Designing an antibody Fv against a Lysobacter DUF4189 protein

The target is a DUF4189 domain-containing protein from Lysobacter: MRRYRRRFFLFLLCASTQASGEGKCPEGYYQAPGPEQGVINCLPRSTSTDNTEPQDGGPRWASRWGAIAFDYGVSNVGLGIAVASSSKRRAKSAALADCRAKGGLDCRVNLIYDNQCAVVIAATGYSRAHGGATTEIAAQRGMELCKAEGFDNCQVYYKACSLPEQIQ

The starting Fv: VH: QVQLVQSGAEVKKPGSSVKVSCKASGYTFTDFPISWVRQAPGQGLEWMGRINPDSGNTNYAQKFQGRVTITADKSTSTAYMELSSLRSEDTAVYYCARLNPFGSPEGDKHYWGQGTTVTVSS VL: QSVLTQPPSASGTPGQRVTISCSGSSSDIDFEYGNWYQQLPGTAPKLLIYDSSNRPRGVPDRFSGSKSGTSASLAISGLQSEDEADYYCAALGVSLRPRVFGGGIKLTVL

Co-folded model of the target and the binder:
Amino acid sequence: MRRYRRRFFLFLLCASTQASGEGKCPEGYYQAPGPEQGVINCLPRSTSTDNTEPQDGGPRWASRWGAIAFDYGVSNVGLGIAVASSSKRRAKSAALADCRAKGGLDCRVNLIYDNQCAVVIAATGYSRAHGGATTEIAAQRGMELCKAEGFDNCQVYYKACSLPEQIQ
Amino acid sequence: QVQLVQSGAEVKKPGSSVKVSCKASGYTFTDFPISWVRQAPGQGLEWMGRINPDSGNTNYAQKFQGRVTITADKSTSTAYMELSSLRSEDTAVYYCARLNPFGSPEGDKHYWGQGTTVTVSS
Amino acid sequence: QSVLTQPPSASGTPGQRVTISCSGSSSDIDFEYGNWYQQLPGTAPKLLIYDSSNRPRGVPDRFSGSKSGTSASLAISGLQSEDEADYYCAALGVSLRPRVFGGGIKLTVL
Repeated sequence: MRRYRRRFFLFLLCASTQASGEGKCPEGYYQAPGPEQGVINCLPRSTSTDNTEPQDGGPRWASRWGAIAFDYGVSNVGLGIAVASSSKRRAKSAALADCRAKGGLDCRVNLIYDNQCAVVIAATGYSRAHGGATTEIAAQRGMELCKAEGFDNCQVYYKACSLPEQIQ
Repeated sequence: QVQLVQSGAEVKKPGSSVKVSCKASGYTFTDFPISWVRQAPGQGLEWMGRINPDSGNTNYAQKFQGRVTITADKSTSTAYMELSSLRSEDTAVYYCARLNPFGSPEGDKHYWGQGTTVTVSS
Repeated sequence: QSVLTQPPSASGTPGQRVTISCSGSSSDIDFEYGNWYQQLPGTAPKLLIYDSSNRPRGVPDRFSGSKSGTSASLAISGLQSEDEADYYCAALGVSLRPRVFGGGIKLTVL
């Protein structure tokens, strides 16, 4: 029984933390709600700076974590997912719990990432999680690897971002 | 119980060709690439190439480009590696393998044939 | 082979920790996807570590893998006599070329 082939008809709906602001900001920035209703901020997609307070009370950012777990058991249950968690530990636990809740018999974390995006590339008999600054960068790298391993039907199965969250 | 069973040992003369078979069982043959890896006496492992048995697409290591041909027969679940213009330094054990793909949940699984000794001597 | 360099041999005593290294040219090797194989005499290689640091099911947790820049390491803690074998690193080449194996390292347990 081919465990991974069946997973790509089971698209996991990723709870995107990018609820607003897509499509209008310059490259390397994402759109977020501004301080007033109807105002749009373009914020950097880079990692947040921590420990150093911005001069004169500028924006402060908290790190956000994601994780992707696979079921290594005989069931084809799709991915265990965590996005926008406040810590590495919480992301790992949530992804494993999600995988088990879907019926996974042998769930293991394949990727933990922070302040960036991730994809899963899948083909018959193959799946792999990849991180990157954008889902496009992660997907390009992941597709290249999948094809280099000799798989011909490589596809992006899942994508999500866990970007820094403004807390001030 | 995935198995890769290879054809028997061969003794060849320089300038000739050898074709080694690798019969797969215990899984869907067309779902996974098959690689060929060789090991000369007292030497390390050397990746030669691979085939996707579904599409027939191949990739060869530069060193073997032009001398190696890898094929697959879906109806018998058998991969083949043919090496031409043999020289004494081609004396080695030749393995077929279903190598662990990077990042897959199957990534902790690996399957190797038992090896086929090819001896090239005059 | 010339792309991945391993020392030809290493040794340790039972109960100790041994670290085996593998180095590559920074322009030619991607160790994110590095593997480690164990080979006992007269047998096919066995996968010990995949994707730099992951252990296959059934491999004891005394085996661990890591990477740093242009190198990969295999650590064996609690060394046992059955760990005496040849060890190979493997990694992807530049432009996602096919896998490249190191030259191998013979580990002797004294």

All structures and binding outcomes here are computed predictions, not laboratory measurements.

1. H:Asn52 hydrogen-bonds to Asp152 and the Gly150 backbone (H: and L: mark the binder's heavy and light chains, target residues are unprefixed, and each chain is numbered sequentially). H:Pro105 touches Tyr4, Phe70 and Tyr72, while L:Tyr33 touches Arg128 and Leu145. Is binding better or worse with H:Asn52Glu/H:Pro105Tyr/L:Tyr33His? Result: Predicted to be far worse, so the starting design remains the parent. No reliable pose emerges. Glutamate may repel Asp152, though the replacements cannot be separated.

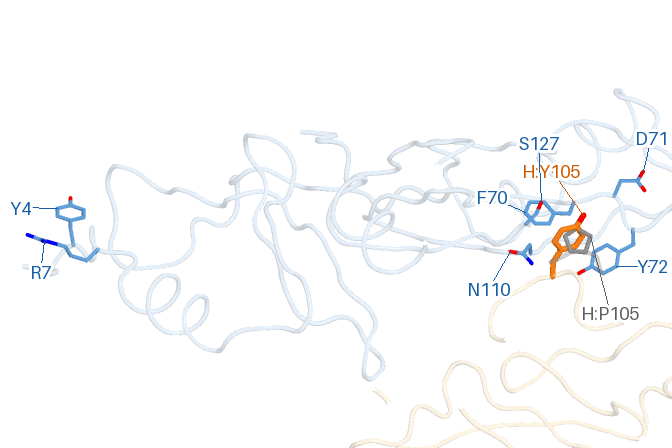
H:Pro105Tyr, old side chain gray and new orange, with target residues including Tyr4, Phe70 and Tyr72 in blue. Each close-up shows one of several predicted models, with close polar atoms joined by dashes; the text goes by what most predictions agree on, which may be fewer bonds.

2. H:Pro33 in CDR-H1 rests against Gly150 and Phe151, and framework residue L:Tyr50 grazes Tyr72 and Arg108. Does H:Pro33His/L:Tyr50Ile strengthen, weaken or preserve binding? Result: Preserves it, by this estimate, and the parent stays. Histidine keeps proline's partners. Isoleucine makes no lasting contact, but the tyrosine probably contributes little.

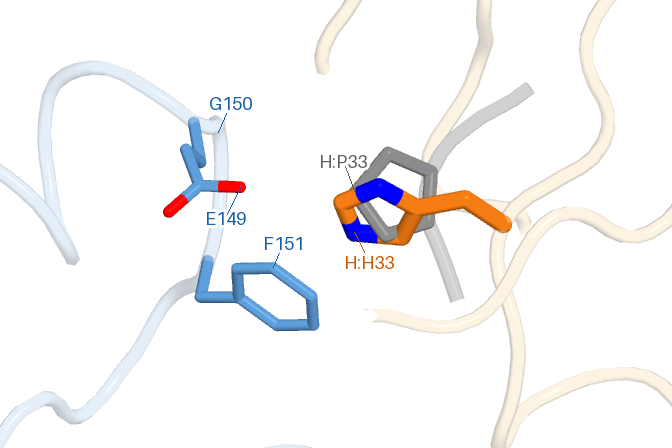
H:Pro33His with Glu149, Gly150 and Phe151.

3. H:Pro33 touches Gly150 and Phe151, H:Pro105 sits among aromatic rings, and the H:Glu106 backbone hydrogen-bonds to Tyr4. Does H:Pro33Ile/H:Pro105Ile/H:Glu106Met improve binding? Result: No, predicted binding is far worse. The variant cannot be placed confidently, so contacts offer no explanation.

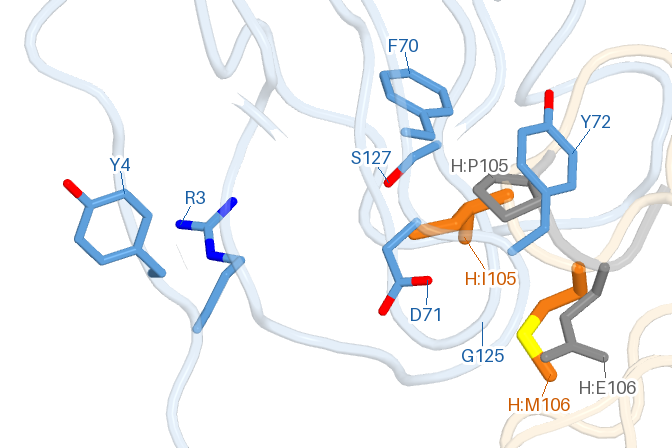
H:Pro105Ile/H:Glu106Met with Tyr4, Phe70 and Tyr72.

4. H:Ser55 in CDR-H2 hydrogen-bonds to Asp152, and H:Ser104 in CDR-H3 pairs backbones with Ser127. Does H:Ser55Lys/H:Ser104Ala leave binding better or worse? Result: Worse, as modelled. Lysine merely leans on Asp152, alanine touches Tyr126, and hydrogen bonds from H:Asn57 to Asp152 and H:Gly103 to Asn110 disappear. Asp152 may prefer short, well-placed donors to a long cation.

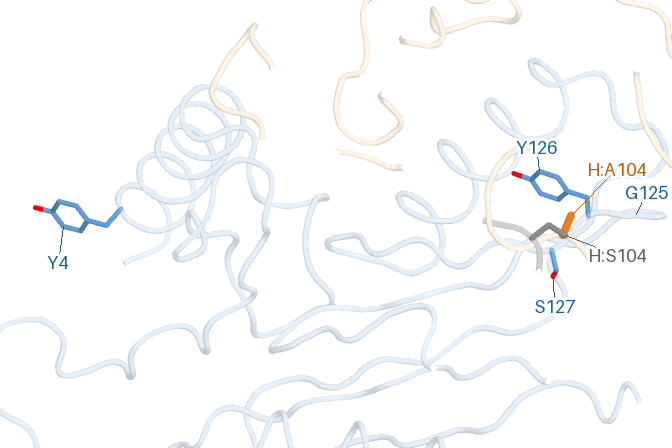
H:Ser104Ala with Gly125, Tyr126 and Ser127.

5. H:Phe32 lies against Gly125, and H:Pro105 against Tyr4, Phe70 and Tyr72. Will H:Phe32Thr/H:Pro105Tyr strengthen, weaken or preserve binding? Result: Predicted binding is preserved, and the parent stays. In a shifted pose, threonine only brushes Phe151, and tyrosine skims Tyr72 and Ser75. A new salt bridge from L:Asp51 to Arg128 may offset the lost packing.

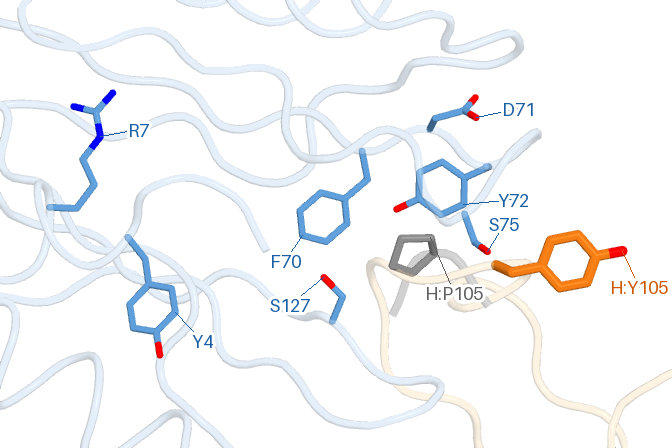
H:Pro105Tyr with Phe70, Tyr72 and Ser75.

6. H:Asn52 bonds to Gly150 and Asp152, and H:Phe102 contacts Glu149. Does H:Asn52Ile/H:Phe102Glu make a better binder? Result: No, computed binding falls sharply. The pose is uncertain, but isoleucine's side chain cannot hydrogen-bond, and glutamate could repel Glu149.

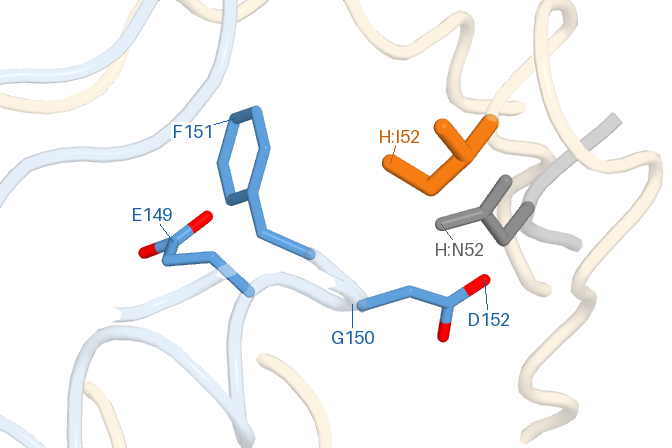
H:Asn52Ile with Gly150, Phe151 and Asp152.

7. H:Asn52 holds the Gly150–Asp152 loop, while H:Asp108 forms a salt bridge with Arg108. Is binding better or worse with H:Asn52Tyr/H:Asp108Gln? Result: Far worse in the prediction. No dependable pose appears. A bulky ring may disrupt the loop's hydrogen bonds, and neutral glutamine cannot keep the salt bridge.

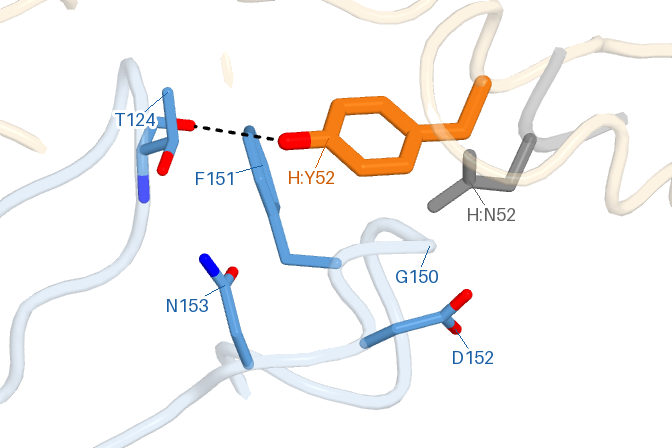
H:Asn52Tyr with Gly150, Phe151 and Asp152.

8. H:Asn52 offers its amide to Gly150 and Asp152, and H:Ser104 bonds to the Ser127 backbone. What does H:Asn52Asp/H:Ser104Thr do to binding? Result: Weakens it greatly, by this estimate. The pose is unresolved. Aspartate matches asparagine's size but swaps a donor for negative charge, probably unwelcome beside Asp152. Threonine's branching may also matter.

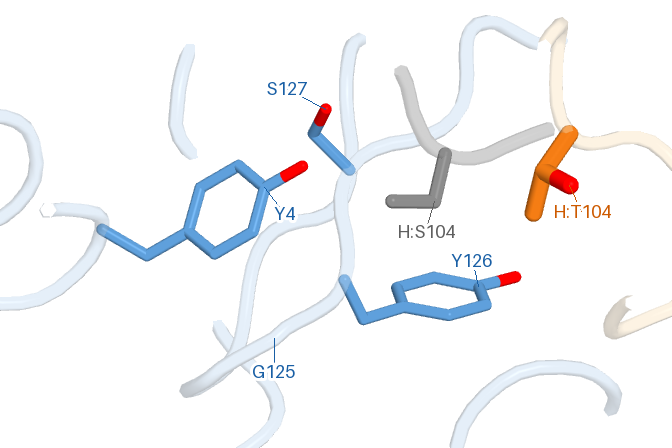
H:Ser104Thr with Gly125, Tyr126 and Ser127.

9. H:Ser55 hydrogen-bonds to Asp152, and L:Asp30 in CDR-L1 forms a salt bridge with Arg141. Does H:Ser55Arg/L:Asp30Gln improve binding? Result: No, it is predicted to be far worse. There is no trustworthy pose. Like lysine earlier, arginine may be too long for this spot despite its complementary charge.

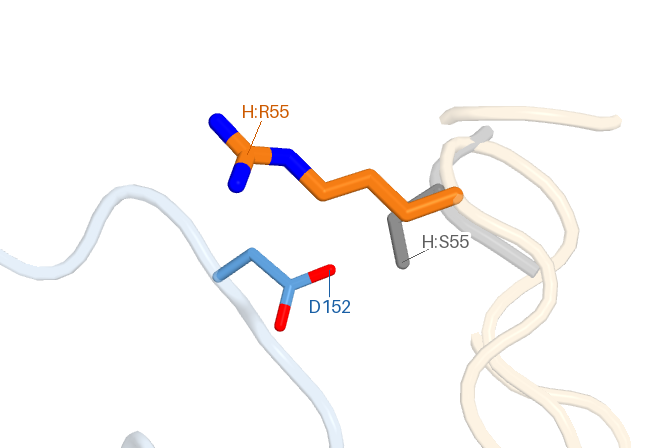
H:Ser55Arg with Asp152, the variant laid onto the parent's pose.

10. H:Pro105 meets the target's aromatic patch, and L:Asp30 pairs with Arg141. Does H:Pro105Leu/L:Asp30Lys leave binding better or worse? Result: Neither; modelled binding is about equal, and the parent stays. Leucine settles against Tyr72 and Asn110, lysine finds no stable partner, and L:Asp51 pairs with Arg128. The L:Asp30 salt bridge seems dispensable here.

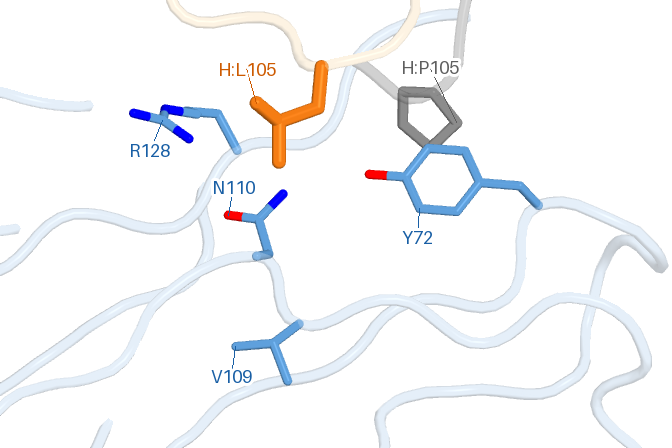
H:Pro105Leu with Tyr72 and Asn110, the parent laid onto the variant's pose.

11. In CDR-H3, H:Phe102 touches Glu149, and H:Pro105 touches Tyr4, Phe70 and Tyr72. Does H:Phe102Ala/H:Pro105Val strengthen, weaken or preserve binding? Result: Preserves it, by this estimate, leaving the parent unchanged. Alanine still reaches Glu149, suggesting the ring is unnecessary. Valine keeps Phe70 and Tyr72 and pairs backbones with Ser127.

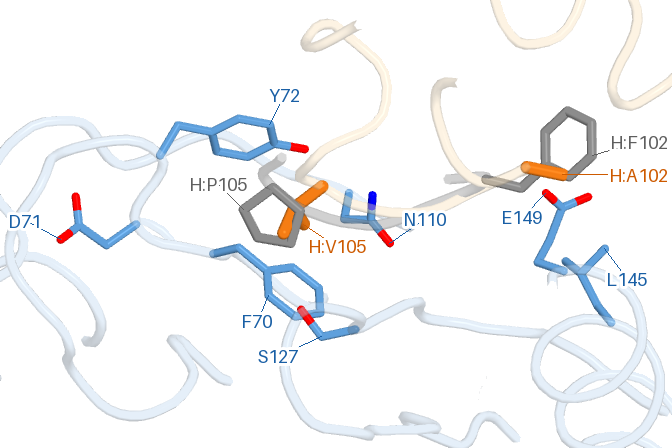
H:Phe102Ala/H:Pro105Val with Phe70, Tyr72, Ser127 and Glu149.

12. The backbones of H:Gly103 and H:Ser104 hydrogen-bond to Asn110 and Ser127 respectively, while L:Asn54 in CDR-L2 has no regular target partner. Does H:Gly103Val/H:Ser104Gly/L:Asn54Lys improve binding? Result: Yes, predicted binding goes up, and this variant becomes the parent. The pose moves: valine lies along Gly125, Tyr126 and Ser127, glycine grazes Asp71 and Tyr72, and lysine hydrogen-bonds to Asn110's backbone and side chain. L:Asp51 also pairs with Arg128. Added packing and lysine's reach plausibly help, but no single replacement can take the credit.

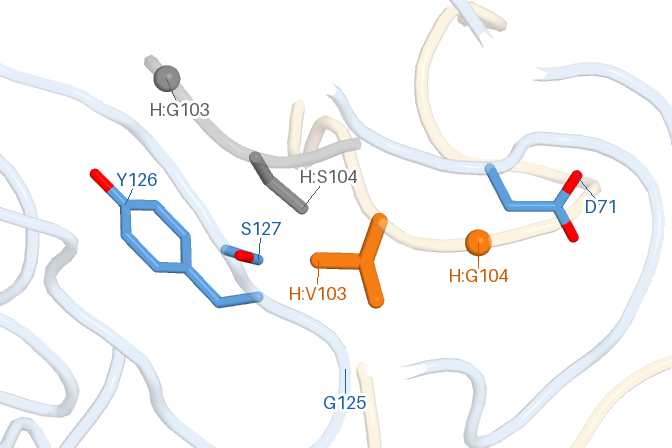
H:Gly103Val/H:Ser104Gly with Asp71, Gly125, Tyr126 and Ser127, the starting binder laid onto the variant's pose.

13. H:Arg50 hydrogen-bonds to the Ala148 backbone and touches Glu149 and Gly150, beside H:Asn52's bonds to Gly150 and Asp152. Is binding better or worse with H:Arg50Leu/H:Asn52Tyr? Result: Predicted to be far worse than the parent's. Leucine still touches Glu149 and Gly150, and tyrosine meets Gly150 and Phe151, but both positions lose their hydrogen bonds. Packing apparently cannot substitute for them.

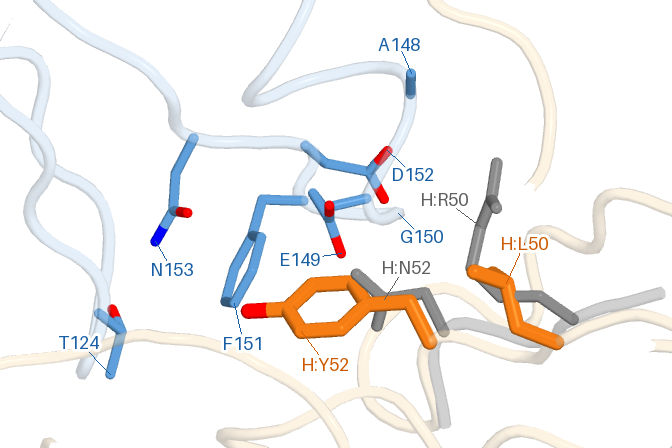
H:Arg50Leu/H:Asn52Tyr with Ala148, Glu149, Gly150 and Asp152.

14. H:Pro101 rests on Tyr126 and Phe151, while H:Phe102 now only brushes Phe70 and Ser127. Will H:Pro101Phe/H:Phe102Ser strengthen, weaken or preserve binding? Result: Strengthens it, by this estimate, making this variant the parent. The new phenylalanine lies against Arg128, and serine hydrogen-bonds to the Gly125 and Tyr126 backbones. An aromatic face can suit arginine's charge, and a small hydroxyl can approach backbone closely, so either or both may help.

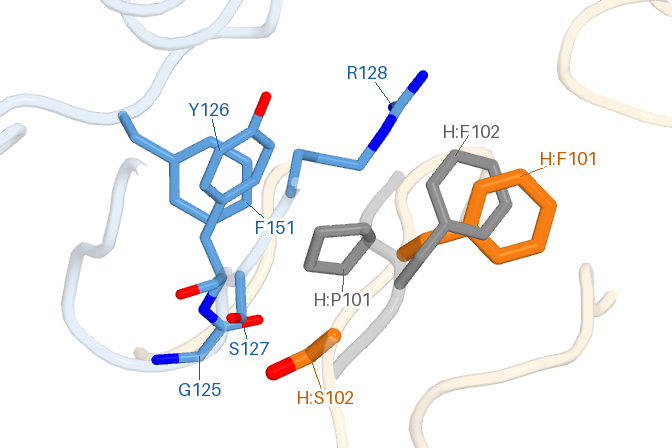
H:Pro101Phe/H:Phe102Ser with Gly125, Tyr126, Arg128 and Phe151.

15. L:Arg57 bonds to the Tyr72 backbone and pairs with Asp106, though it sits against like-charged Arg108. L:Arg99 in CDR-L3 pairs with Glu149. Does L:Arg57Leu/L:Arg99Gly improve binding? Result: No, modelled binding is worse. Neither new residue holds the target, the pose changes, and H:Phe101 leaves Arg128. The lost salt bridges probably outweigh any relief from repulsion.

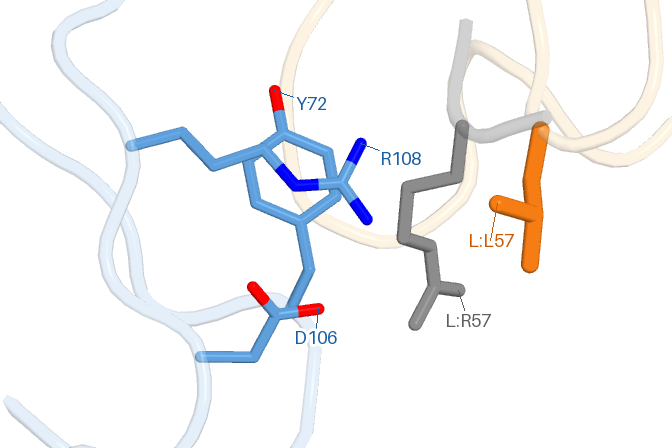
L:Arg57Leu with Tyr72, Asp106 and Arg108.

16. H:Gly107 grazes Tyr72, L:Asp30 pairs with Arg141, and L:Leu92 sits against Leu145. Does H:Gly107Ala/L:Asp30Gly/L:Leu92Thr leave binding better or worse? Result: Far worse, as computed. In an altered pose, alanine and glycine make no lasting contact, threonine hydrogen-bonds to Glu149, and H:Phe101 loses Arg128. Giving up hydrophobic packing on the target's helix may contribute, though its effect is not isolated.

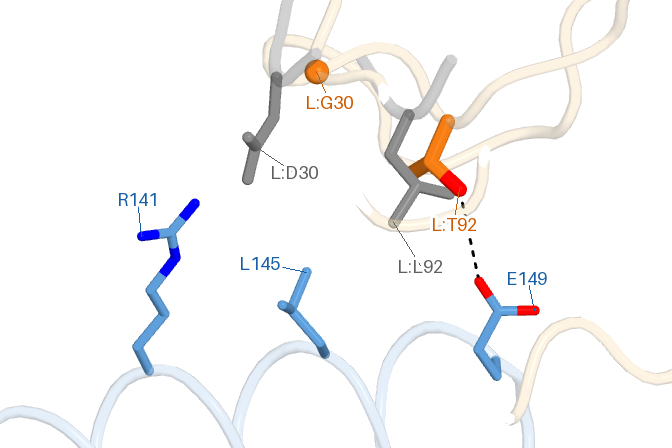
L:Asp30Gly/L:Leu92Thr with Arg141, Leu145 and Glu149.

The best design is variant 14, which carries H:Pro101Phe/H:Phe102Ser/H:Gly103Val/H:Ser104Gly/L:Asn54Lys and is predicted to bind far better than the start, with a confidently modelled interface: VH: QVQLVQSGAEVKKPGSSVKVSCKASGYTFTDFPISWVRQAPGQGLEWMGRINPDSGNTNYAQKFQGRVTITADKSTSTAYMELSSLRSEDTAVYYCARLNFSVGPEGDKHYWGQGTTVTVSS VL: QSVLTQPPSASGTPGQRVTISCSGSSSDIDFEYGNWYQQLPGTAPKLLIYDSSKRPRGVPDRFSGSKSGTSASLAISGLQSEDEADYYCAALGVSLRPRVFGGGIKLTVL

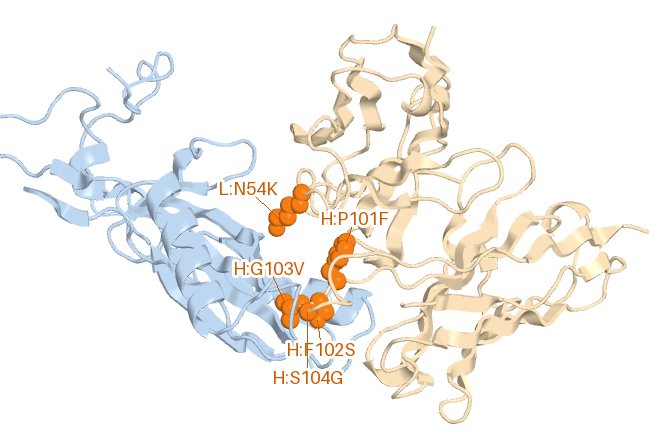
The final complex, target pale blue and binder pale orange, with side chains that differ from the start as orange spheres.

Along the target's Ala148–Asp152 stretch, the predictions favor hydrogen-bond donors: H:Arg50 for the backbone, and short, neutral H:Asn52, H:Ser55 and H:Asn57 around Asp152. In CDR-H3 they favor aromatic H:Phe101 against Arg128, small polar H:Ser102 beside Gly125 and Tyr126, hydrophobic H:Val103, which ends up on Phe70, and flexible H:Gly104 at the Asp71 backbone. These arrive in groups, so their individual worth is uncertain.

On the light chain, the favored design reaches Asn110 with L:Lys54, answers Asp106 and Glu149 with positive L:Arg57 and L:Arg99, and covers Leu145 with nonpolar L:Leu92. H:Pro105 and L:Asp30 tolerate change in some combinations. The predictions argue against acidic, hydrophobic or bulky replacements for H:Asn52, long cations in place of H:Ser55, and removing L:Arg57 and L:Arg99 together.